Target: the integrase arm-type DNA-binding domain-containing protein from Rhodobacterales (possibly one domain of it): MPSLRLTRKSVDALPLTTAGQEFYRDDILRGFGVRVGTRSKVFFAEGQVDRQTKRVSIGRADVIAVDVARKRALGLLSAMAAGRDPSADRRALRS

Starting nanobody, numbered sequentially along the chain: QVQLVESGGGLVQAGGSLRLSCGASGTIDSIIYMGWYRQASGKQRELVASIFSSGRKNYADSVKGRFTISRDNAKNTVYLQMNSLKPEDTAVYYCKAHIIIGDDVEDYWGQGTQVTVSS

The two are predicted to dock like this:
């Protein structure tokens, strides 16, 4: 999984896929990244909860600014470091 | 400055094989994508095969089962093994790469190598 500083310019330059998804890590915040598919790019936070890797979607790169997404990722990563699973919390709120 | 140099093109009989190489040189932090494109006379350039740094490979339907893309990360080189060549594979083949340089992602094209498949 390649690493680069995620900025509006660098994210815009990442190539879309023809199939599947490609993942890129942020150089500034460990665990923040972007996944790139055939039609969209989506920011995520990835951390460990009970020795399991959890990847939580934050928002589409064409909707949310990179700096805003990075700040949200920090909150999610902090929750995971404290043993919480933010994806479980998000699903509970939607139900 | 990054340069892509293709090699391995030439004239081959139908049913034959060729192996194309594309080497990237210059200041490169990481190559995230390399792809082969081809342009036959009077036609638009089309994707033939691509490989991401993840190892994910993609092929045009017209070449599946005959062509294989591979990458040597240590040499910043991508290869296209072309087997069971057909006259319709005749084209100029171009290498493209998307490359991380510092804080930027940039794309580069090679100058192309001619592949001619005779019946």
């Amino acid at each position: 999984m390649p690493s680069l500083r995620l900025t509006r310019k660098s994210v815009d330059a990442l190539p879309l896929t023809t199939a599947g998804q490609e993942f890129y890590r942020d150089d500034i915040l460990r665990g923040f990244g972007v996944r790139v598919g055939t039609r969209s790019k989506v920011f995520f936070a990835e951390g460990q909860v009970d020795r399991q890797t959890k990847r939580v979607s934050i928002g589409r790169a064409d909707v949310i600014a990179v700096d805003v997404a990075r700040k949200r990722a920090l909150g999610l990563l902090s929750a995971m470091a404290a043993g919480r699973d933010p994806s479980a919390d998000r699903r509970a709120l939607r139900s | 400055q990054v340069q892509l140099v293709e090699s391995g093109g030439g004239l081959v009989q139908a049913g034959g094989s060729l192996r194309l190489s594309c080497g990237a040189s210059g200041t490169i932090d990481s190559i995230i994508y390399m792809g082969w494109y081809r342009q036959a006379s009077g036609k638009q350039r089309e994707l033939v095969a691509s490989i991401f740094s993840s190892g994910r490979k993609n092929y045009a339907d017209s070449v599946k089962g005959r062509f294989t893309i591979s990458r040597d990360n240590a040499k910043n080189t991508v290869y296209l093994q072309m087997n069971s060549l057909k006259p319709e594979d005749t084209a100029v083949y171009y290498c493209k790469a998307h490359i991380i340089i510092g804080d930027d992602v940039e794309d580069y094209w090679g100058q192309g190598t001619q592949v001619t498949v005779s019946s």

All structures here are computed, and every verdict on binding comes from a predicted score for the interface, not from a measurement.

## Design 1

Q: The starting nanobody is our template. Its F52, in CDR2, packs against target P15, T17 and E22, while D104, in CDR3, forms a salt bridge with target K9. What does F52Y/D104N do?

A: Predicted affinity falls. Y52 keeps T17 and E22 but loses P15, and the uncharged N104 only grazes K9. Either loss could be responsible, so we keep the template.

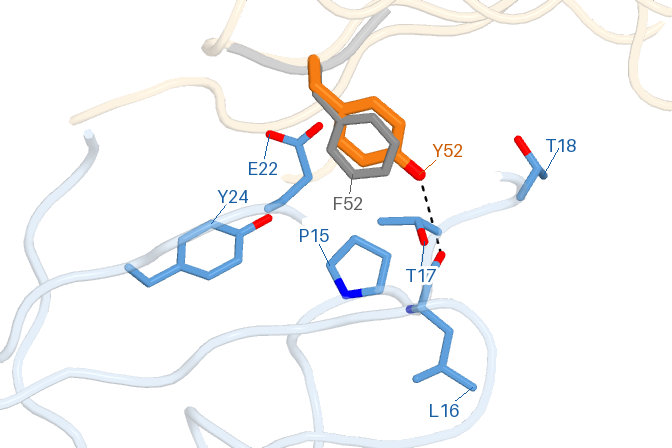
F52Y beside target P15, T17 and E22, with the old side chain gray, the new one orange and target residues blue. Dashes in these pictures mark polar contacts in a single prediction; some don't hold up in repeat predictions, and the text doesn't count them.

## Design 2

Q: Y33, in the binder's CDR1, rests on target P15, and D104 pairs with target K9. How does Y33S/D104Q fare?

A: Predicted binding is greatly reduced. S33 hardly reaches P15, and Q104 hardly reaches K9. Binder I32 also loses target P2, and binder R56 loses its hydrogen bond to the target's Q21 backbone. Removing a ring and a charge together may loosen the wider interface.

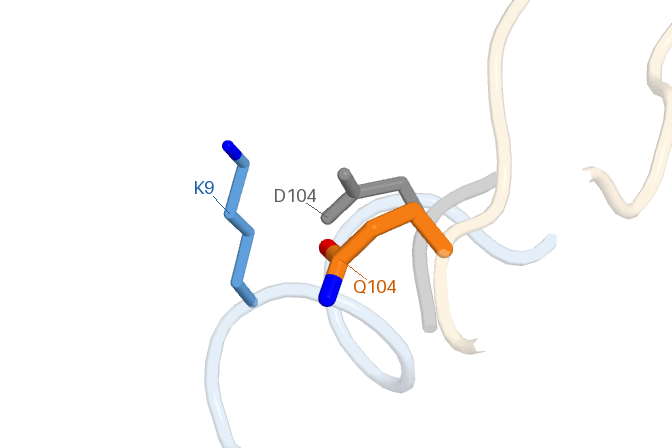
D104Q near target K9.

## Design 3

Q: Binder N58, in CDR2, hydrogen-bonds to target T18. What happens with N58Y alone?

A: Predicted affinity falls sharply, and the model cannot place the nanobody reliably. A short amide probably suits this polar loop residue, whereas tyrosine adds bulk and holds its hydroxyl much farther out.

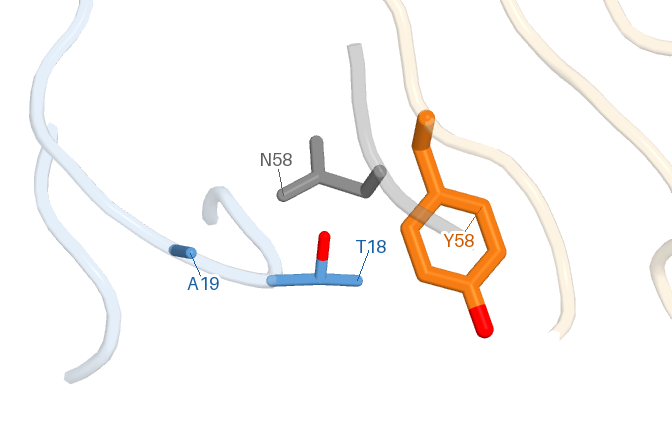
N58Y near target T18 and A19.

## Design 4

Q: Binder F52 covers target P15, T17 and E22. Its CDR2 neighbor R56 lies against target G20 and E22, hydrogen-bonds to the Q21 backbone and forms a salt bridge with E22. What comes of F52S/R56N?

A: The pair is predicted to diminish binding greatly, and no trustworthy pose emerges. Serine offers little packing surface, and asparagine lacks arginine's reach and charge, so either swap could undermine CDR2's hold.

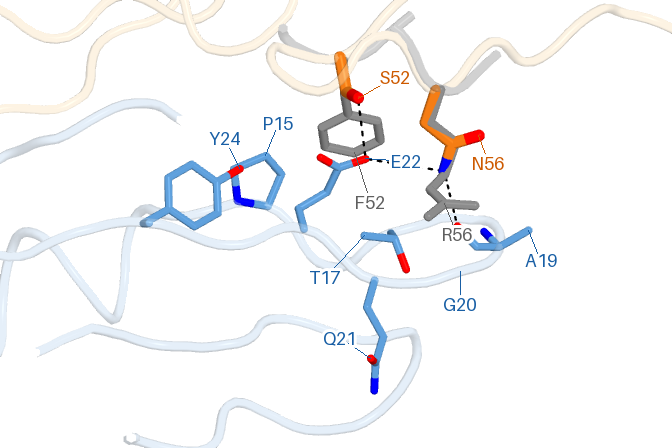
F52S/R56N beside target P15, T17, G20, Q21 and E22.

## Design 5

Q: Binder N58 bonds to target T18, and V105, in CDR3, sits against A13 in a target helix. Where does N58Q/V105F leave us?

A: It is far inferior by the score, with an uncertain pose. Glutamine keeps the amide but may overshoot T18, and phenylalanine may be too large to lie against the helix. We cannot separate these effects.

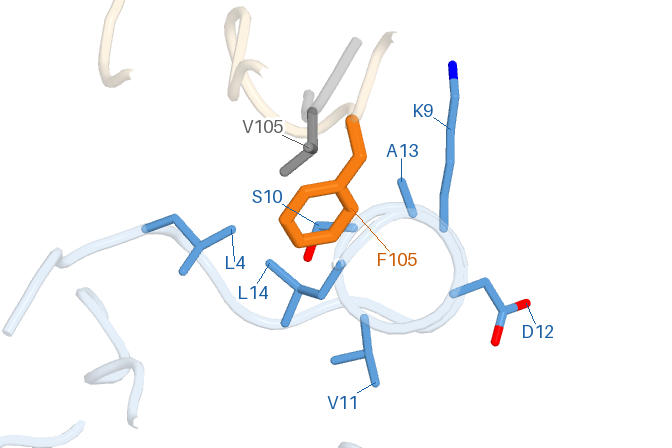
V105F, laid onto the template's pose, near target L4, S10 and A13.

## Design 6

Q: Binder Y33 leans on target P15, while K57, in CDR2, makes no lasting target contact. What is the effect of Y33T/K57A?

A: Predicted affinity drops steeply, and the complex cannot be modelled with confidence. As in design 2, a small residue replaces the ring at 33. That makes Y33T a suspect, though K57 might matter to the loop's shape.

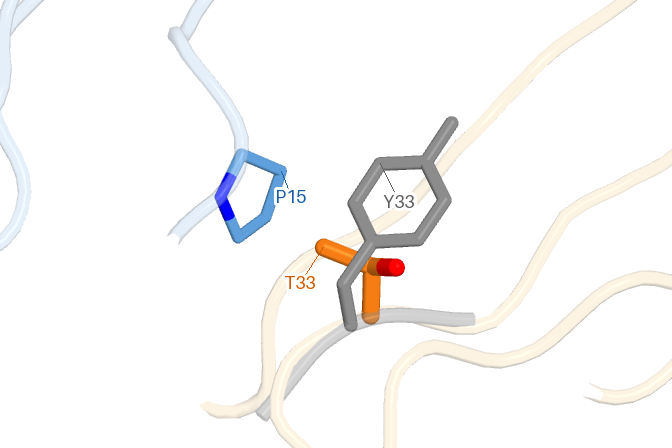
Y33T near target P15.

## Design 7

Q: In the binder's CDR3, H98 packs against target P15 and V105 against target A13. How about H98L/V105I?

A: Predicted binding is much reduced, and there is no dependable pose to inspect. Both new side chains are hydrophobic, so shape may be the issue: leucine lacks a flat ring to lay against proline, and isoleucine needs more room than valine.

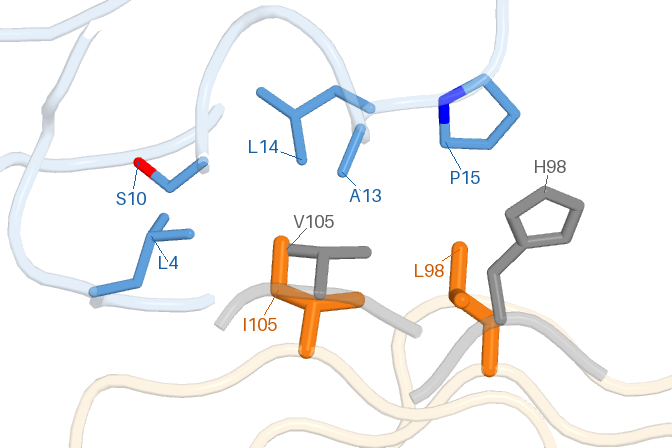
H98L/V105I near target A13 and P15.

## Design 8

Q: Binder I32, in CDR1, nestles against target P2, P15 and Y24, and H98 also meets P15. What follows from I32P/H98Y?

A: The design is far inferior by the score. P32 retains only Y24, and although Y98 still meets P15, binder F52 loses that contact. Proline's shorter reach and constrained backbone could explain this, but the pair alone cannot tell us which swap is costly.

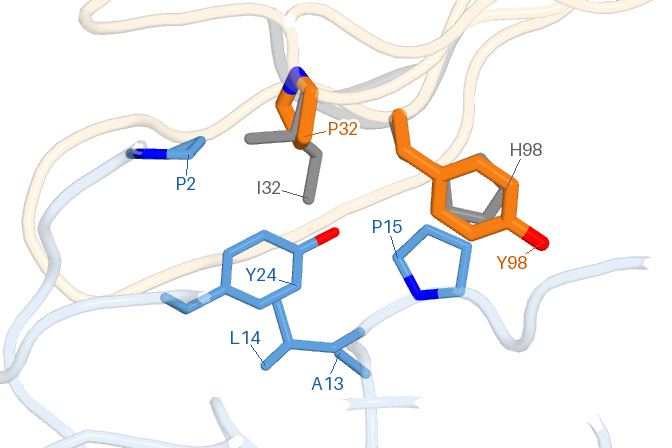
I32P/H98Y beside target P2, P15 and Y24.

## Design 9

Q: Binder D103, in CDR3, lies against target R5 and forms a salt bridge with it. What does D103S change?

A: Predicted binding is essentially unchanged. S103 still touches R5, without the charge pairing. The bridge apparently adds little, as often happens when water competes for both partners. The starting nanobody remains the template.

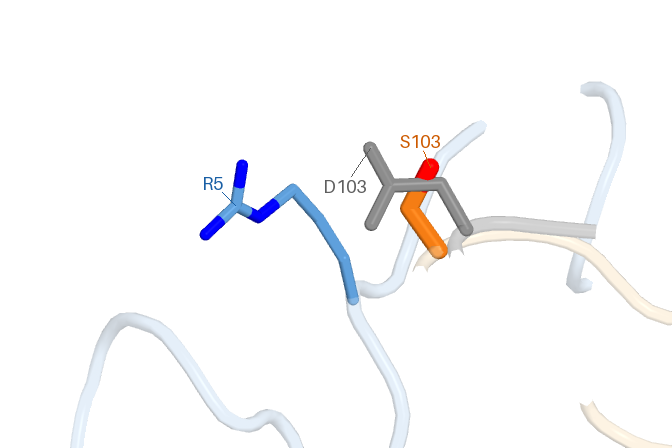
D103S beside target R5.

## Design 10

Q: Binder D103 pairs with target R5, while E106, also in CDR3, has no consistent target contact. What do we get from D103G/E106Y?

A: Predicted affinity rises, and this becomes the template. G103 makes a backbone-to-backbone hydrogen bond with R5, while Y106 finds no stable partner. The gain comes even though binder I32 loses target P15 and binder D104 loses its bridge to target K9. Glycine's flexibility may let the backbones meet, but Y106 could contribute indirectly.

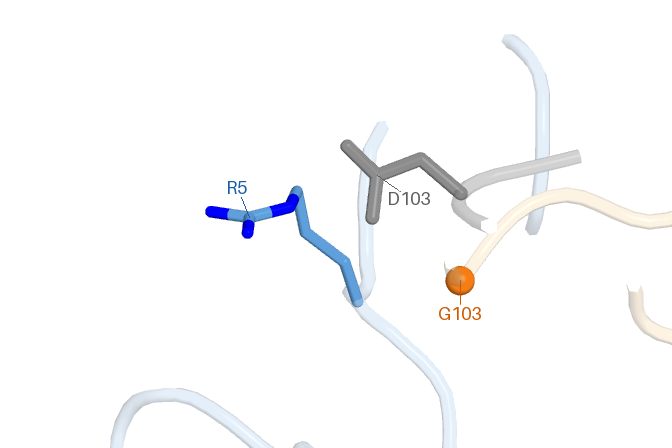
D103G beside target R5.

## Design 11

Q: Neither S30, in the binder's CDR1, nor D107, in CDR3, touches the target consistently. How does S30R/D107P compare with the template?

A: It is superior by the score, and both swaps carry forward. R30 now packs against target P2, while P107 has no regular contact. Binder R56 stops packing on target E22 but keeps the salt bridge. Arginine's long side chain may extend the interface, and proline may steady CDR3; neither is tested alone.

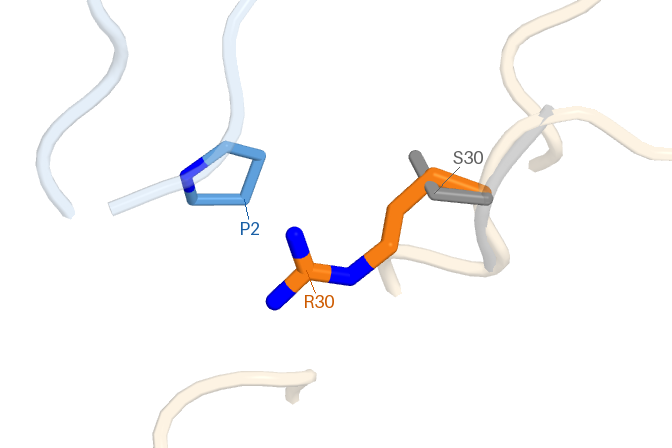
S30R beside target P2.

## Design 12

Q: In this template, binder I32 contacts target P2 and Y24. What is the result of I32T?

A: This single swap is predicted to diminish binding severely, leaving the pose unresolved. Threonine is branched like isoleucine but smaller and polar, so it probably fills the space by these nonpolar rings poorly.

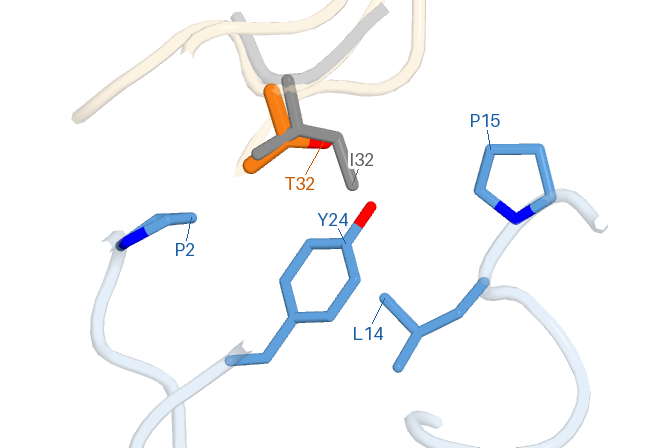
I32T near target P2, P15 and Y24.

## Design 13

Q: Binder G103 bonds to target R5 through the backbone, and Y106 just brushes target K9. What does G103A/Y106F bring?

A: Predicted affinity falls. A103 keeps the backbone bond and adds packing against R5, while F106 has no persistent contact. These contacts do not readily explain the decline, which might reflect lost flexibility at 103 or the missing hydroxyl at 106.

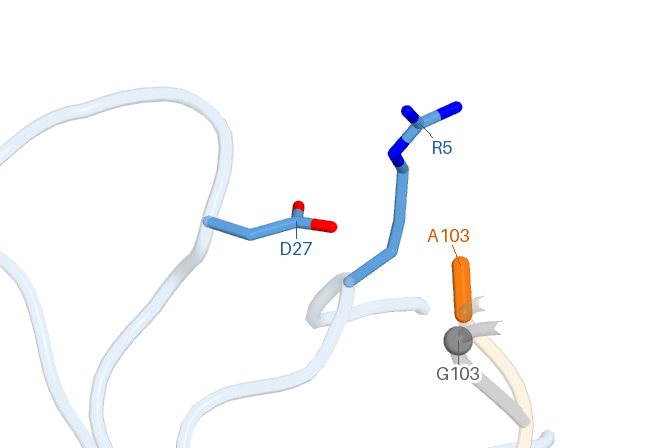
G103A near target R5 and D27.

## Design 14

Q: Binder F52 still covers target P15, T17 and E22, and R56 engages target G20, the Q21 backbone and the charge of E22. How does F52V/R56W turn out?

A: Predicted binding is drastically reduced, with no reliable placement. Valine covers less surface than phenylalanine, and tryptophan is large but cannot form a salt bridge. As in design 4, the ring at 52 and the charge at 56 go together, so their shares remain unknown.

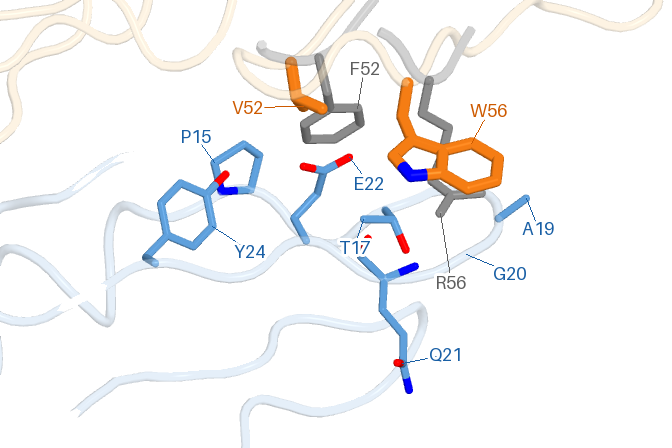
R56W/F52V near target P15, T17, G20, Q21 and E22.

## Design 15

Q: Binder I32 touches target P2 and Y24, and S54, in CDR2, hydrogen-bonds to E22 on a target strand. What should we expect from I32V/S54L?

A: Predicted affinity falls a long way, and the model settles on no convincing pose. Valine may leave a gap at 32, while leucine puts a nonpolar group beside a carboxylate it cannot hydrogen-bond to. Either could account for the result.

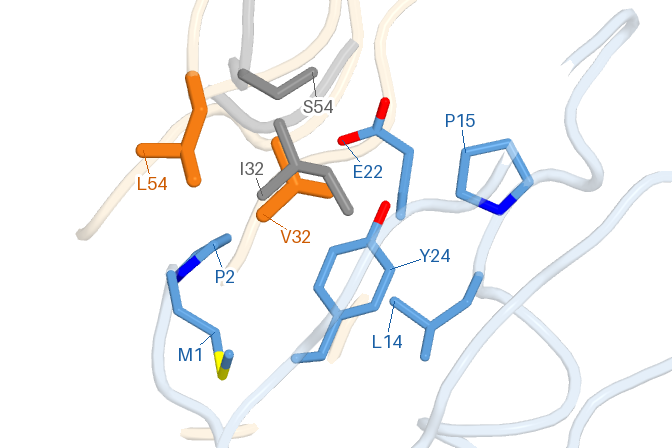
I32V/S54L near target P2, E22 and Y24.

## Design 16

Q: Binder I100, in CDR3, only skims target P2, S3 and L4 in this template. What happens with I100G?

A: The design is far inferior by the score. G100 makes no sustained contact. Binder R30 trades its packing on P2 for a hydrogen bond to the S3 backbone, and binder V105 picks up L4. These shifts suggest that isoleucine fills space or supports the loop more than its light contacts imply.

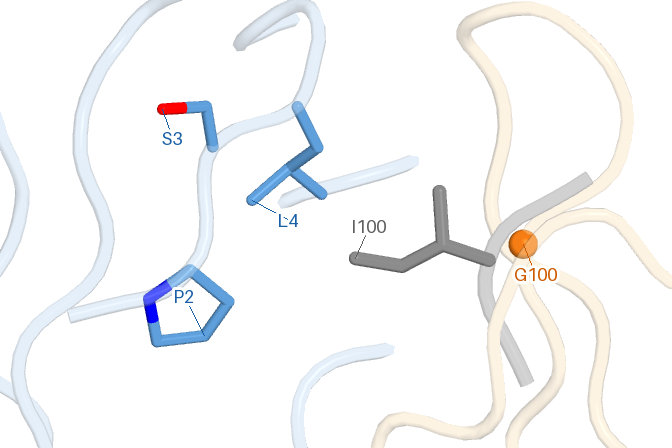
I100G near target P2, S3 and L4.

## Design 17

Q: Binder H98 packs against target P15 and, in this template, hydrogen-bonds to the target's A13 backbone. What does H98Y do by itself?

A: Predicted binding is improved, and we adopt this as the template. Y98 keeps P15 but gives up the A13 bond, and binder D104 gains a salt bridge with target R5. The larger ring may suit proline better or reposition CDR3. This also points to I32P as the likely cost in design 8, although that template was different.

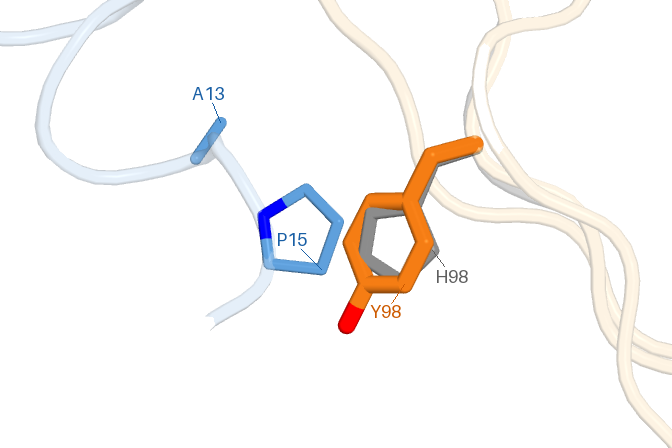
H98Y beside target A13 and P15.

## Design 18

Q: Binder I32 now meets target P2, P15 and Y24. How does I32F fare?

A: Predicted affinity falls sharply. F32 keeps those partners and adds target L14, but binder R56 loses its hydrogen bond to the target's Q21 backbone. The ring may push the nanobody out of alignment. Taken with the smaller residues tried at 32, this suggests a site that closely fits isoleucine.

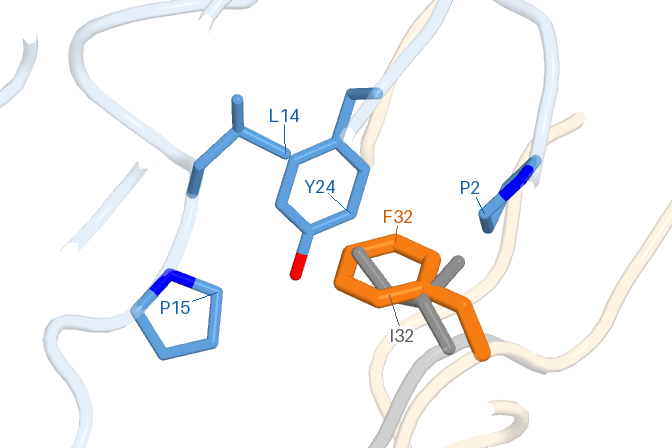
I32F among target P2, L14, P15 and Y24.

## Design 19

Q: Binder Y33 now makes only glancing contact with target P15, while Y98 packs against it. What comes of Y33R/Y98K?

A: The pair is predicted to diminish binding greatly, and the pose becomes uncertain. Flexible, positively charged chains probably make poor substitutes for aromatic rings around a nonpolar proline, though we cannot apportion the loss. The template stays.

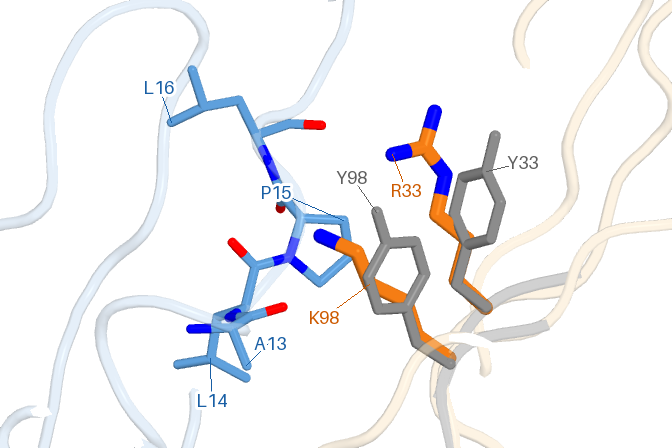
Y33R/Y98K, laid onto the template's pose, near target A13, L14 and P15.

## What the target wants

Design 17 is the best overall, carrying S30R/H98Y/D103G/E106Y/D107P. Its predicted binding is greatly improved over the start, and its interface is modelled with confidence.

Final nanobody: QVQLVESGGGLVQAGGSLRLSCGASGTIDRIIYMGWYRQASGKQRELVASIFSSGRKNYADSVKGRFTISRDNAKNTVYLQMNSLKPEDTAVYYCKAYIIIGGDVYPYWGQGTQVTVSS

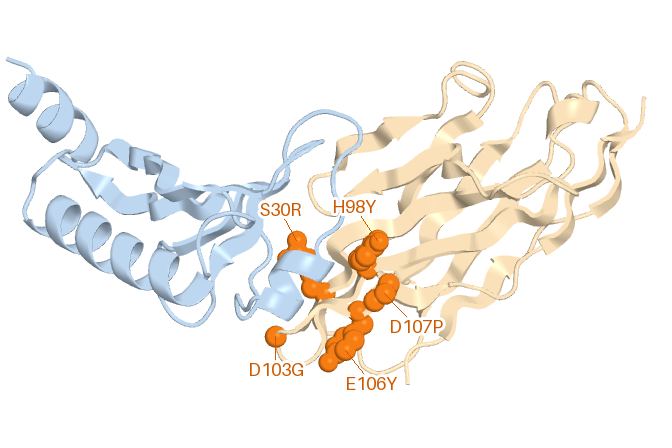
The final complex, with the target pale blue, the binder pale orange and the side chains that differ from the start as orange spheres.

The predictions favor well-fitted nonpolar packing around target P2, P15 and Y24. That means isoleucine at binder position 32 and aromatic rings at 52 and 98, with tyrosine preferred to histidine at 98. R30 extends the packing on P2, and Y33 seems worth keeping, although it is only ever swapped alongside another residue.

Along the target's T18 to E22 stretch, they favor the original polar side chains of CDR2: N58 for T18, S54 for E22, and the long, positive R56 for E22 and the Q21 backbone.

In CDR3, they favor I100 against target L4 and a compact V105 against target A13. Target R5 is held by backbone hydrogen bonds from binder G102 and G103 and a salt bridge from D104, while a charge at 103 appears dispensable. Y106 and P107 arrive in favorable pairs, but their own contributions are unresolved.

The predictions argue most directly against threonine or phenylalanine at binder position 32, tyrosine at 58 and glycine at 100. Paired swaps also caution against removing the rings around target P15 or the polar partners of target E22. Extra contacts alone do not raise predicted affinity; a side chain has to fit without disturbing the rest of the interface.